# Nanobody substitutions against a cation transporter dimerization domain

The binder covers a mostly helical surface of a cation transporter dimerization domain-containing protein from Desulfovibrio piger. Small nonpolar residues and leucines lie there beside charged side chains, and an adjoining loop extends the patch.

Target: IDPEERGDVQEEATPAQTAVAELAWKEVEQAVGREPLLCCAHGYHAYTLPVYGLCISFHCCVRHELSVEEAHQLTVRLEKKLRERLPLLGRILIHLEPPRTESAPLGK

Starting nanobody: EVQLVESGGGVVQPGGSLRLSCAASGSAFAEFIVAWYRQAPGKQRELVALIDVYGLEASADSVKGRFTISRVNAKDTVYLQMNSLRPEDTALYYCYMFRVVRGRIEDYWGQGTLVTVSS

Folding the sequences together gives this model.
């Protein structure tokens, strides 16, 4: 089953886009690592779309609960950093996840 | 404009090592991202390793820990050190370099150097 059920049409990446997609993962790791509010990045995907070119998505956990405004500002800041380093990027989708703990309180 | 010449390919036994070189001529080598691609008979061309202008490198999972890319800007040269070679590494290896100038890609390919890993 194709995980791309959203109806978007993917196209084959150029050699430059393929190279940038590999560099993008490294840049994501570095950018997330420099953010005190985030833990490690995971769930990285890169793909190409006819209108948007090279697209990436990834998940990262926040270390503390954030307001909607704080989460928005954080993702805007991350996206700006990534685009400055990798000008070929089209869409960047950042999925913030709640803080993780080794054990969750029962019933809460 | 820019020409790329690969060298260092050859025949080697499994477990052996080779060092490929890609020498660039022409313009500002230090501004280019450089990658090695390879294509085995009957297969699609695939990215092997790359190094950006800041020295950040990445490599395909199939070669991690075995291949190391490096660059010496003073010599306009990129190297691919290949260790612990396996028969599945047999391929024509291409140097590829590109940069983004005002939103456009400027890129160049070498002609390739053949690596054969066989007993």
């Amino acid at each position: 089953i194709d995980p791309e059920e959203r109806g978007d049409v993917q196209e084959e990446a150029t050699p430059a886009q393929t190279a940038v997609a590999e560099l993008a993962w490294k840049e994501v790791e570095q950018a997330v690592g420099r953010e005190p509010l985030l833990c490690c990045a995971h769930g990285y995907h890169a793909y190409t779309l006819p209108v948007y070119g090279l697209c990436i998505s990834f998940h990262c956990c926040v270390r503390h609960e954030l307001s909607v405004e704080e989460a928005h500002q954080l993702t805007v800041r991350l996206e700006k950093k990534l685009r400055e380093r990798l000008p070929l990027l089209g869409r960047i989708l950042i999925h913030l996840e709640p803080p993780r703990t080794e054990s969750a309180p029962l019933g809460k | 404009e820019v020409q790329l010449v690969e060298s260092g390919g050859g025949v080697v036994q499994p477990g052996g090592s080779l060092r490929l070189s890609c020498a660039a001529s022409g313009s500002a080598f230090a501004e280019f991202i450089v990658a090695w691609y390879r294509q085995a008979p009957g297969k699609q061309r695939e990215l092997v390793a790359l190094i950006d202008v800041y020295g950040l490198e990445a490599s395909a999972d199939s070669v991690k820990g075995r291949f190391t890319i490096s660059r010496v800007n003073a010599k306009d040269t990129v190297y691919l050190q290949m260790n612990s070679l396996r028969p599945e590494d047999t391929a024509l290896y291409y140097c590829y370099m590109f940069r983004v100038v005002r939103g456009r890609i400027e890129d160049y390919w070498g002609q390739g150097t053949l690596v054969t890993v066989s007993s």

All structures and binding changes here are computed, not measured. Numbering runs sequentially along each chain, without an antibody numbering scheme. Each mutant is built on and compared with the reference, the best design so far.

## 1. Y96->V

The predicted binding outcome for Y96->V in CDR3 is a large loss. The tyrosine rests against target P15 and A16 and hydrogen bonds to the A16 backbone. Valine has neither its reach nor its hydroxyl, and the mutant cannot be placed reliably on the target.

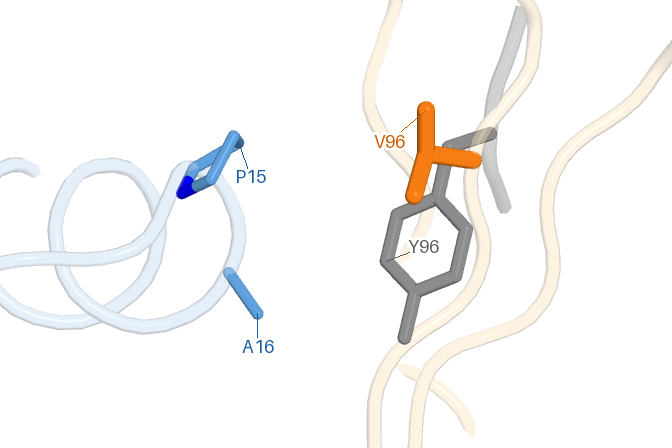
Y96->V near target P15 and A16, with the old side chain gray, the new one orange and target residues blue. In every panel, a dashed line is a polar contact in that particular model; the text follows the consensus of the predictions, so the two can differ.

## 2. A58->V

The modelled effect of A58->V in CDR2 on binding is favorable. Alanine touches target E22 and K26, and valine adds L23, probably by filling spare room with nonpolar surface. This mutant becomes the reference.

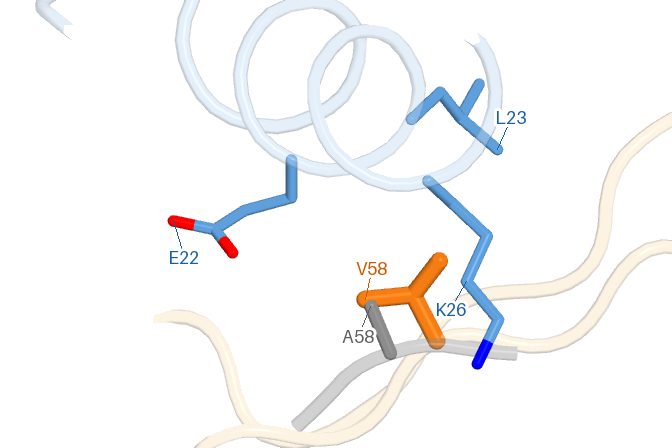
A58->V with target E22, L23 and K26.

## 3. I33->V

I33->V in CDR1 produces looser predicted binding than the reference. Both side chains meet target L23, so the contacts alone do not explain the loss. The shorter valine may cover the leucine less fully.

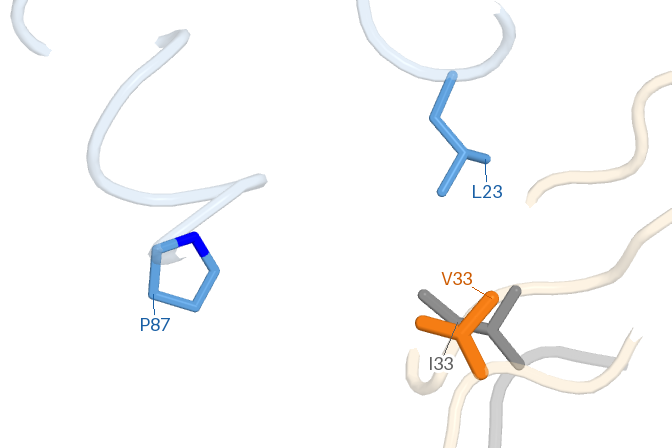
I33->V with target L23 and P87.

## 4. Y96->D

Computed against the reference, Y96->D is strongly negative for binding. No dependable pose emerges. Like valine, aspartate removes the ring that lies against target P15 and A16, which suggests that a short side chain, polar or not, cannot replace it.

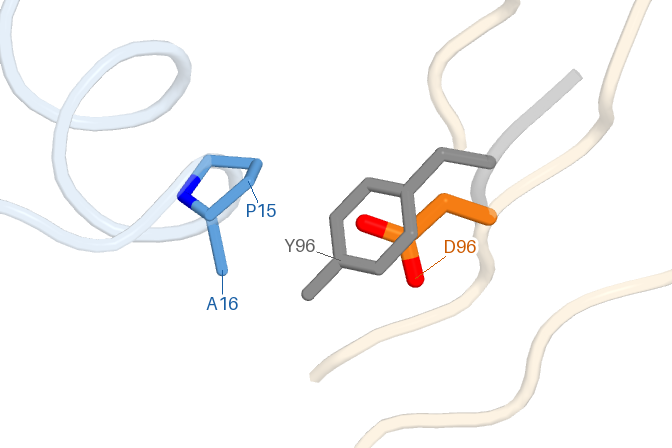
Y96->D near target P15 and A16.

## 5. L56->F

The predicted outcome for L56->F in CDR2 is a loss of binding. Leucine contacts target L23, K26 and E27, while phenylalanine trades E27 for Q30. Binder L47 also loses target T18, so the ring may disturb the fit beyond its own site.

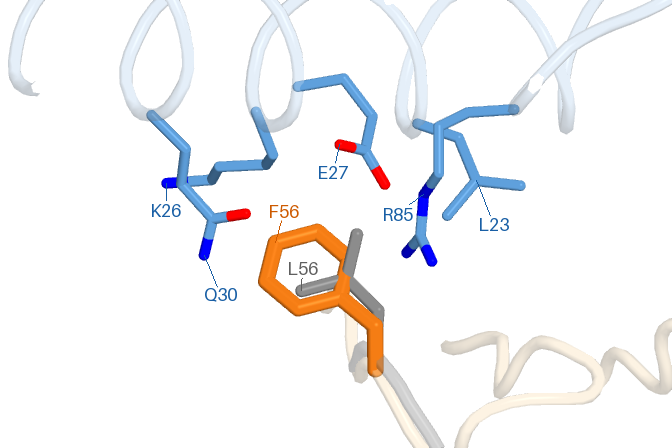
L56->F with target L23, K26, E27 and Q30.

## 6. L50->V

The expected effect of L50->V in CDR2 on binding is favorable. Leucine touches target A19 and L23, and valine also meets E22, although binder L56 loses target L23. The smaller side chain may let the helix sit closer. V50 joins V58 in the reference.

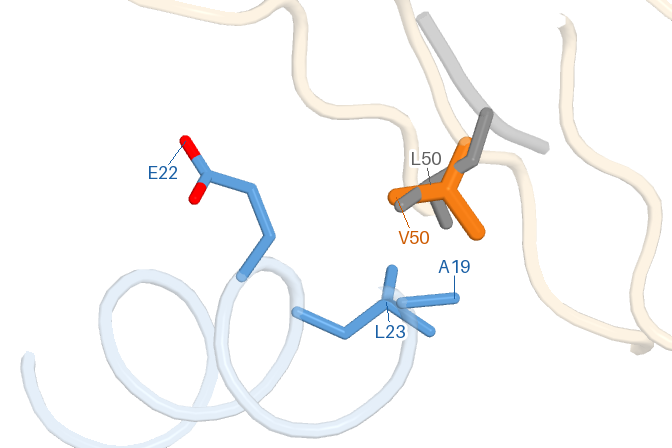
L50->V with target A19, E22 and L23.

## 7. V50->I

V50->I produces weaker modelled binding than the reference. Target A19, E22 and L23 remain in contact, leaving no obvious cause. Since isoleucine and leucine both trail valine, space here seems tight.

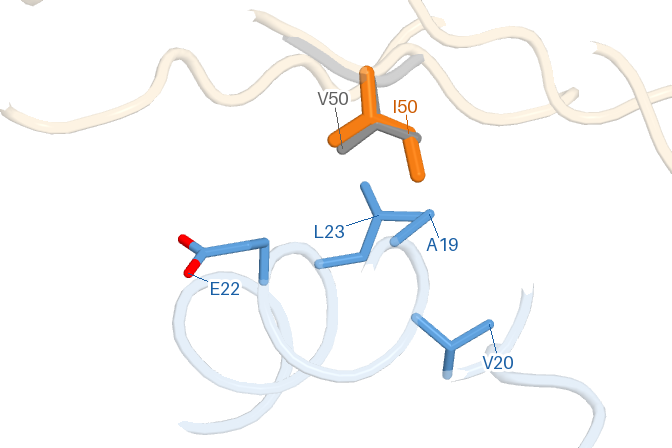
V50->I with target A19, V20, E22 and L23.

## 8. L56->I

Computed against the reference, L56->I is sharply negative for binding. Leucine lies along target K26 and E27, whereas isoleucine only grazes these and their neighbors. Binder Y54 loses target R85, and binder I105 moves from target L88 to target L54. Branching nearer the backbone apparently changes how the nanobody sits.

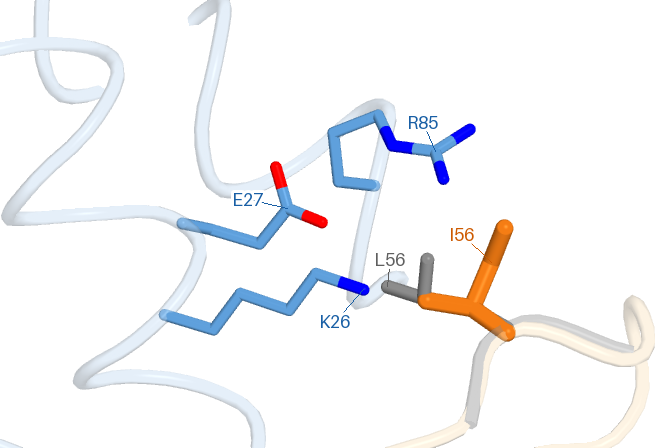
L56->I with target K26, E27 and R85, the old binder overlaid on the new pose.

## 9. Y54->W

The predicted binding outcome for Y54->W in CDR2 is a wash. Either ring leans on target R85, a common pairing of aromatic and arginine side chains. The larger ring finds no new partner, and Y54 stays.

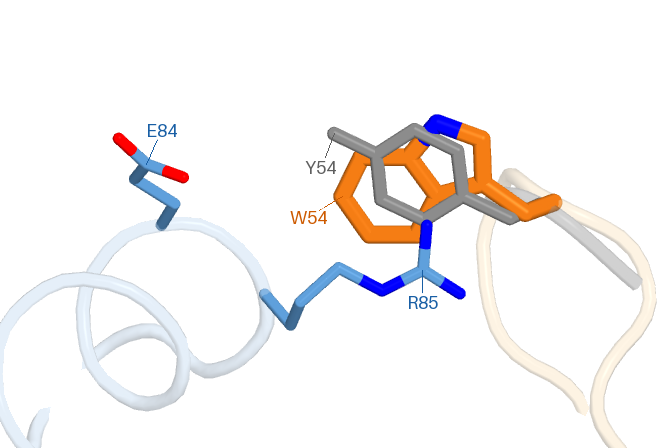
Y54->W with target E84 and R85.

## 10. D52->S

The modelled effect of D52->S in CDR2 on binding is favorable. Aspartate touches target L23 and forms a salt bridge with R85, but also sits near the like charge of E27. Serine keeps only the L23 contact, and binder Y54 gains a hydrogen bond to the target E84 backbone. Relief from repulsion and the new bond plausibly outweigh the lost salt bridge. S52 enters the reference.

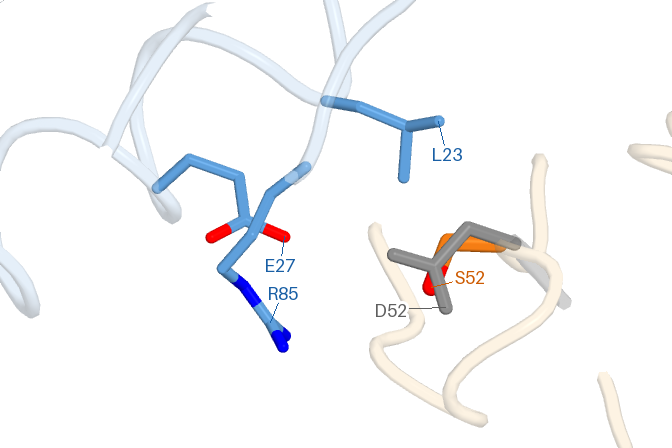
D52->S with target L23, E27 and R85.

## 11. E57->D

E57->D in CDR2 produces predicted binding comparable to the reference. This position hydrogen bonds to target K26 through its own backbone, and the bond survives the shorter side chain. E57 is retained.

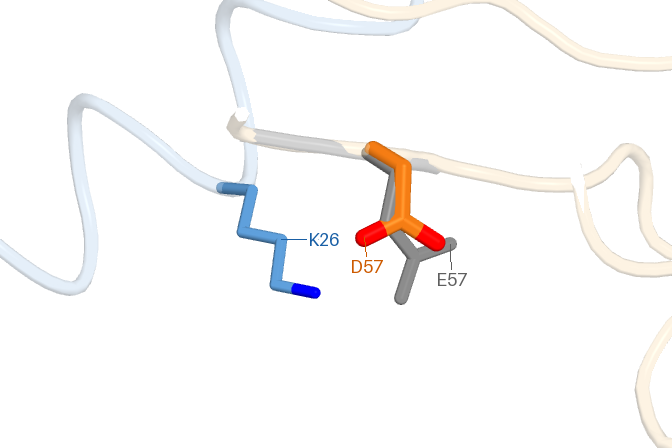
E57->D with target K26.

## 12. V50->W

Computed against the reference, V50->W is strongly negative for binding. Tryptophan keeps target E22 and L23 but loses A19. Binder L47 and V58 lose target E22, and binder E57 loses its bond to K26, though binder F98 gains target L88. The bulky ring probably wedges CDR2 away from the helix.

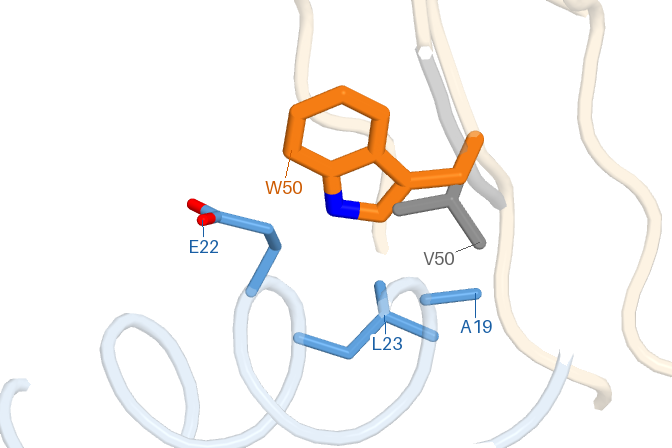
V50->W with target A19, E22 and L23.

## 13. I105->M

The expected binding outcome for I105->M in CDR3 is essentially unchanged. Isoleucine spans target A16 and L88, while methionine keeps only A16, and binder V50 loses target E22. Binder F98 picks up L88, which may compensate. I105 stays.

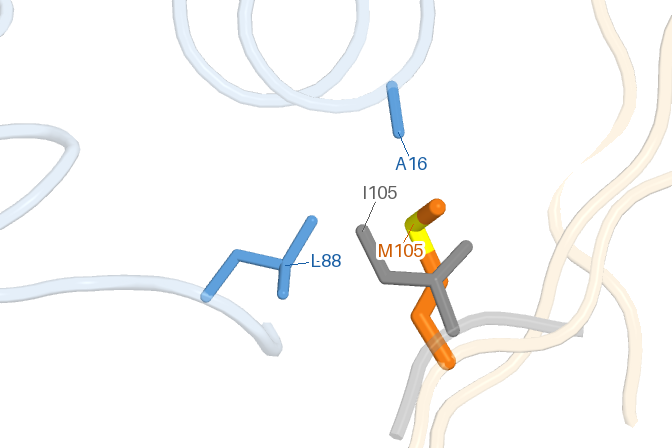
I105->M with target A16 and L88.

## 14. E57->T

The predicted effect of E57->T on binding is neutral. The backbone bond to target K26 persists, although binder V50 loses target E22. Even the charge at position 57 appears dispensable, and the reference is unchanged.

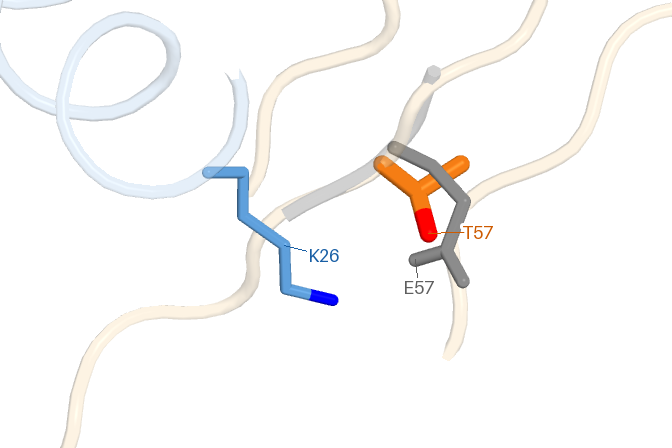
E57->T with target K26.

## 15. L56->E

L56->E produces looser modelled binding than the reference. Glutamate gives up leucine's packing against target K26 and E27, forming a salt bridge with R85 while approaching the like charge of E27. As at binder position 52, the attraction seems not to repay its costs.

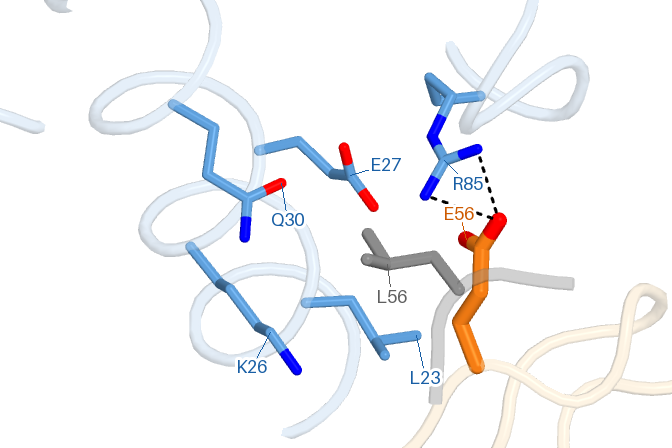
L56->E with target K26, E27 and R85.

## 16. L56->G

Computed against the reference, L56->G is heavily negative for binding. Glycine abandons target K26 and E27 and merely brushes L23. Binder I33 slips from target P87 to L88, and binder V100 and I105 reach target L54. Binder V50 loses target E22, and binder Y54 loses its bond to E84. These changes suggest that the leucine holds the pose in place.

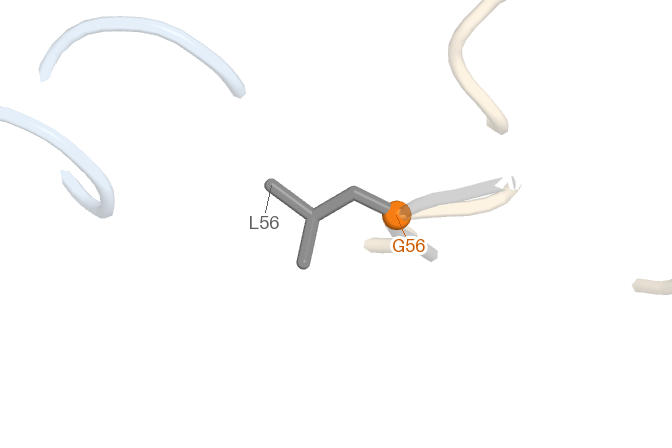
L56->G, with the old binder overlaid on the new pose and no target residue close enough to draw.

## 17. L56->F

The predicted binding outcome for L56->F, now alongside V50 and S52, is a large loss. The ring keeps target K26 and E27 and adds L23, but its surroundings shift. Binder Y54 loses its bond to target E84 and meets P87, while binder I33 moves from P87 to L88. Binder V50 loses target E22, and binder K64 nears the like charge of target K26. The setback exceeds that in mutant 5, perhaps because this reference has more to lose from a shifted pose.

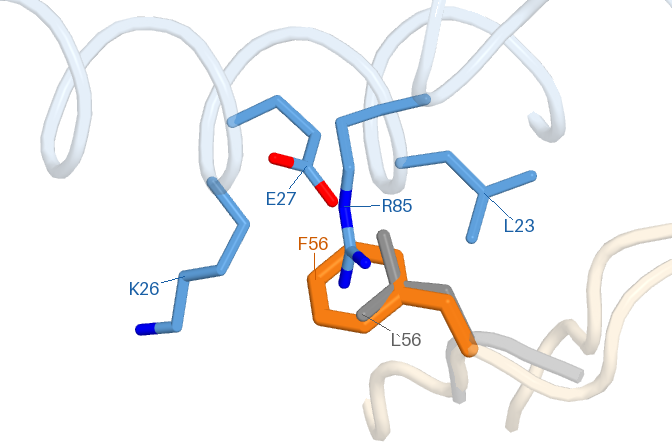
L56->F with target L23, K26, E27 and R85, the old binder overlaid on the new pose.

## What this target wants

The best design carries A58->V, L50->V and D52->S. It has a confidently modelled interface and is predicted to bind far better than the starting nanobody.

Final nanobody: EVQLVESGGGVVQPGGSLRLSCAASGSAFAEFIVAWYRQAPGKQRELVAVISVYGLEVSADSVKGRFTISRVNAKDTVYLQMNSLRPEDTALYYCYMFRVVRGRIEDYWGQGTLVTVSS

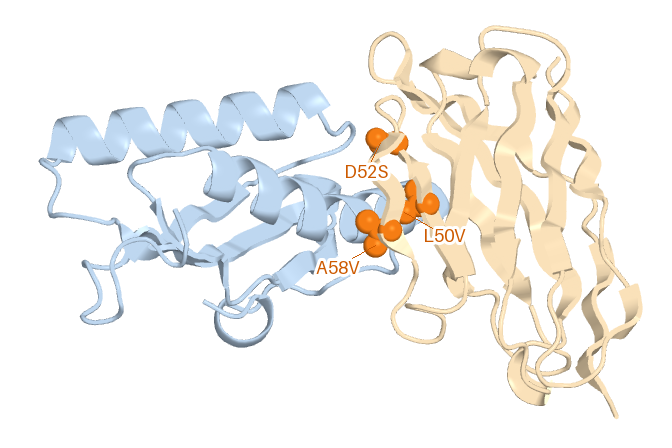
The final complex, with the target pale blue, the binder pale orange and side chains that differ from the start as orange spheres.

At target P15 and A16, the predictions favor binder Y96, with its ring and hydrogen bond, over short replacements. Binder Y37, L47, F98, V100 and W109 also line the interface, but their alternatives are untested.

Around target A19, E22, L23 and K26, the predictions favor closely sized aliphatic side chains: valine at binder positions 50 and 58, isoleucine at 33 and leucine at 56. Near target E27 and R85, they favor small, neutral serine at binder position 52. Either aromatic tried at 54 serves, as does isoleucine or methionine at 105, and position 57 tolerates change, probably because it acts through its backbone.

The modelled results argue against extra bulk at binder position 50, shortening 33 or 96, and any tested replacement of L56. They also disfavor acidic side chains near target E27, even when these form a salt bridge with R85.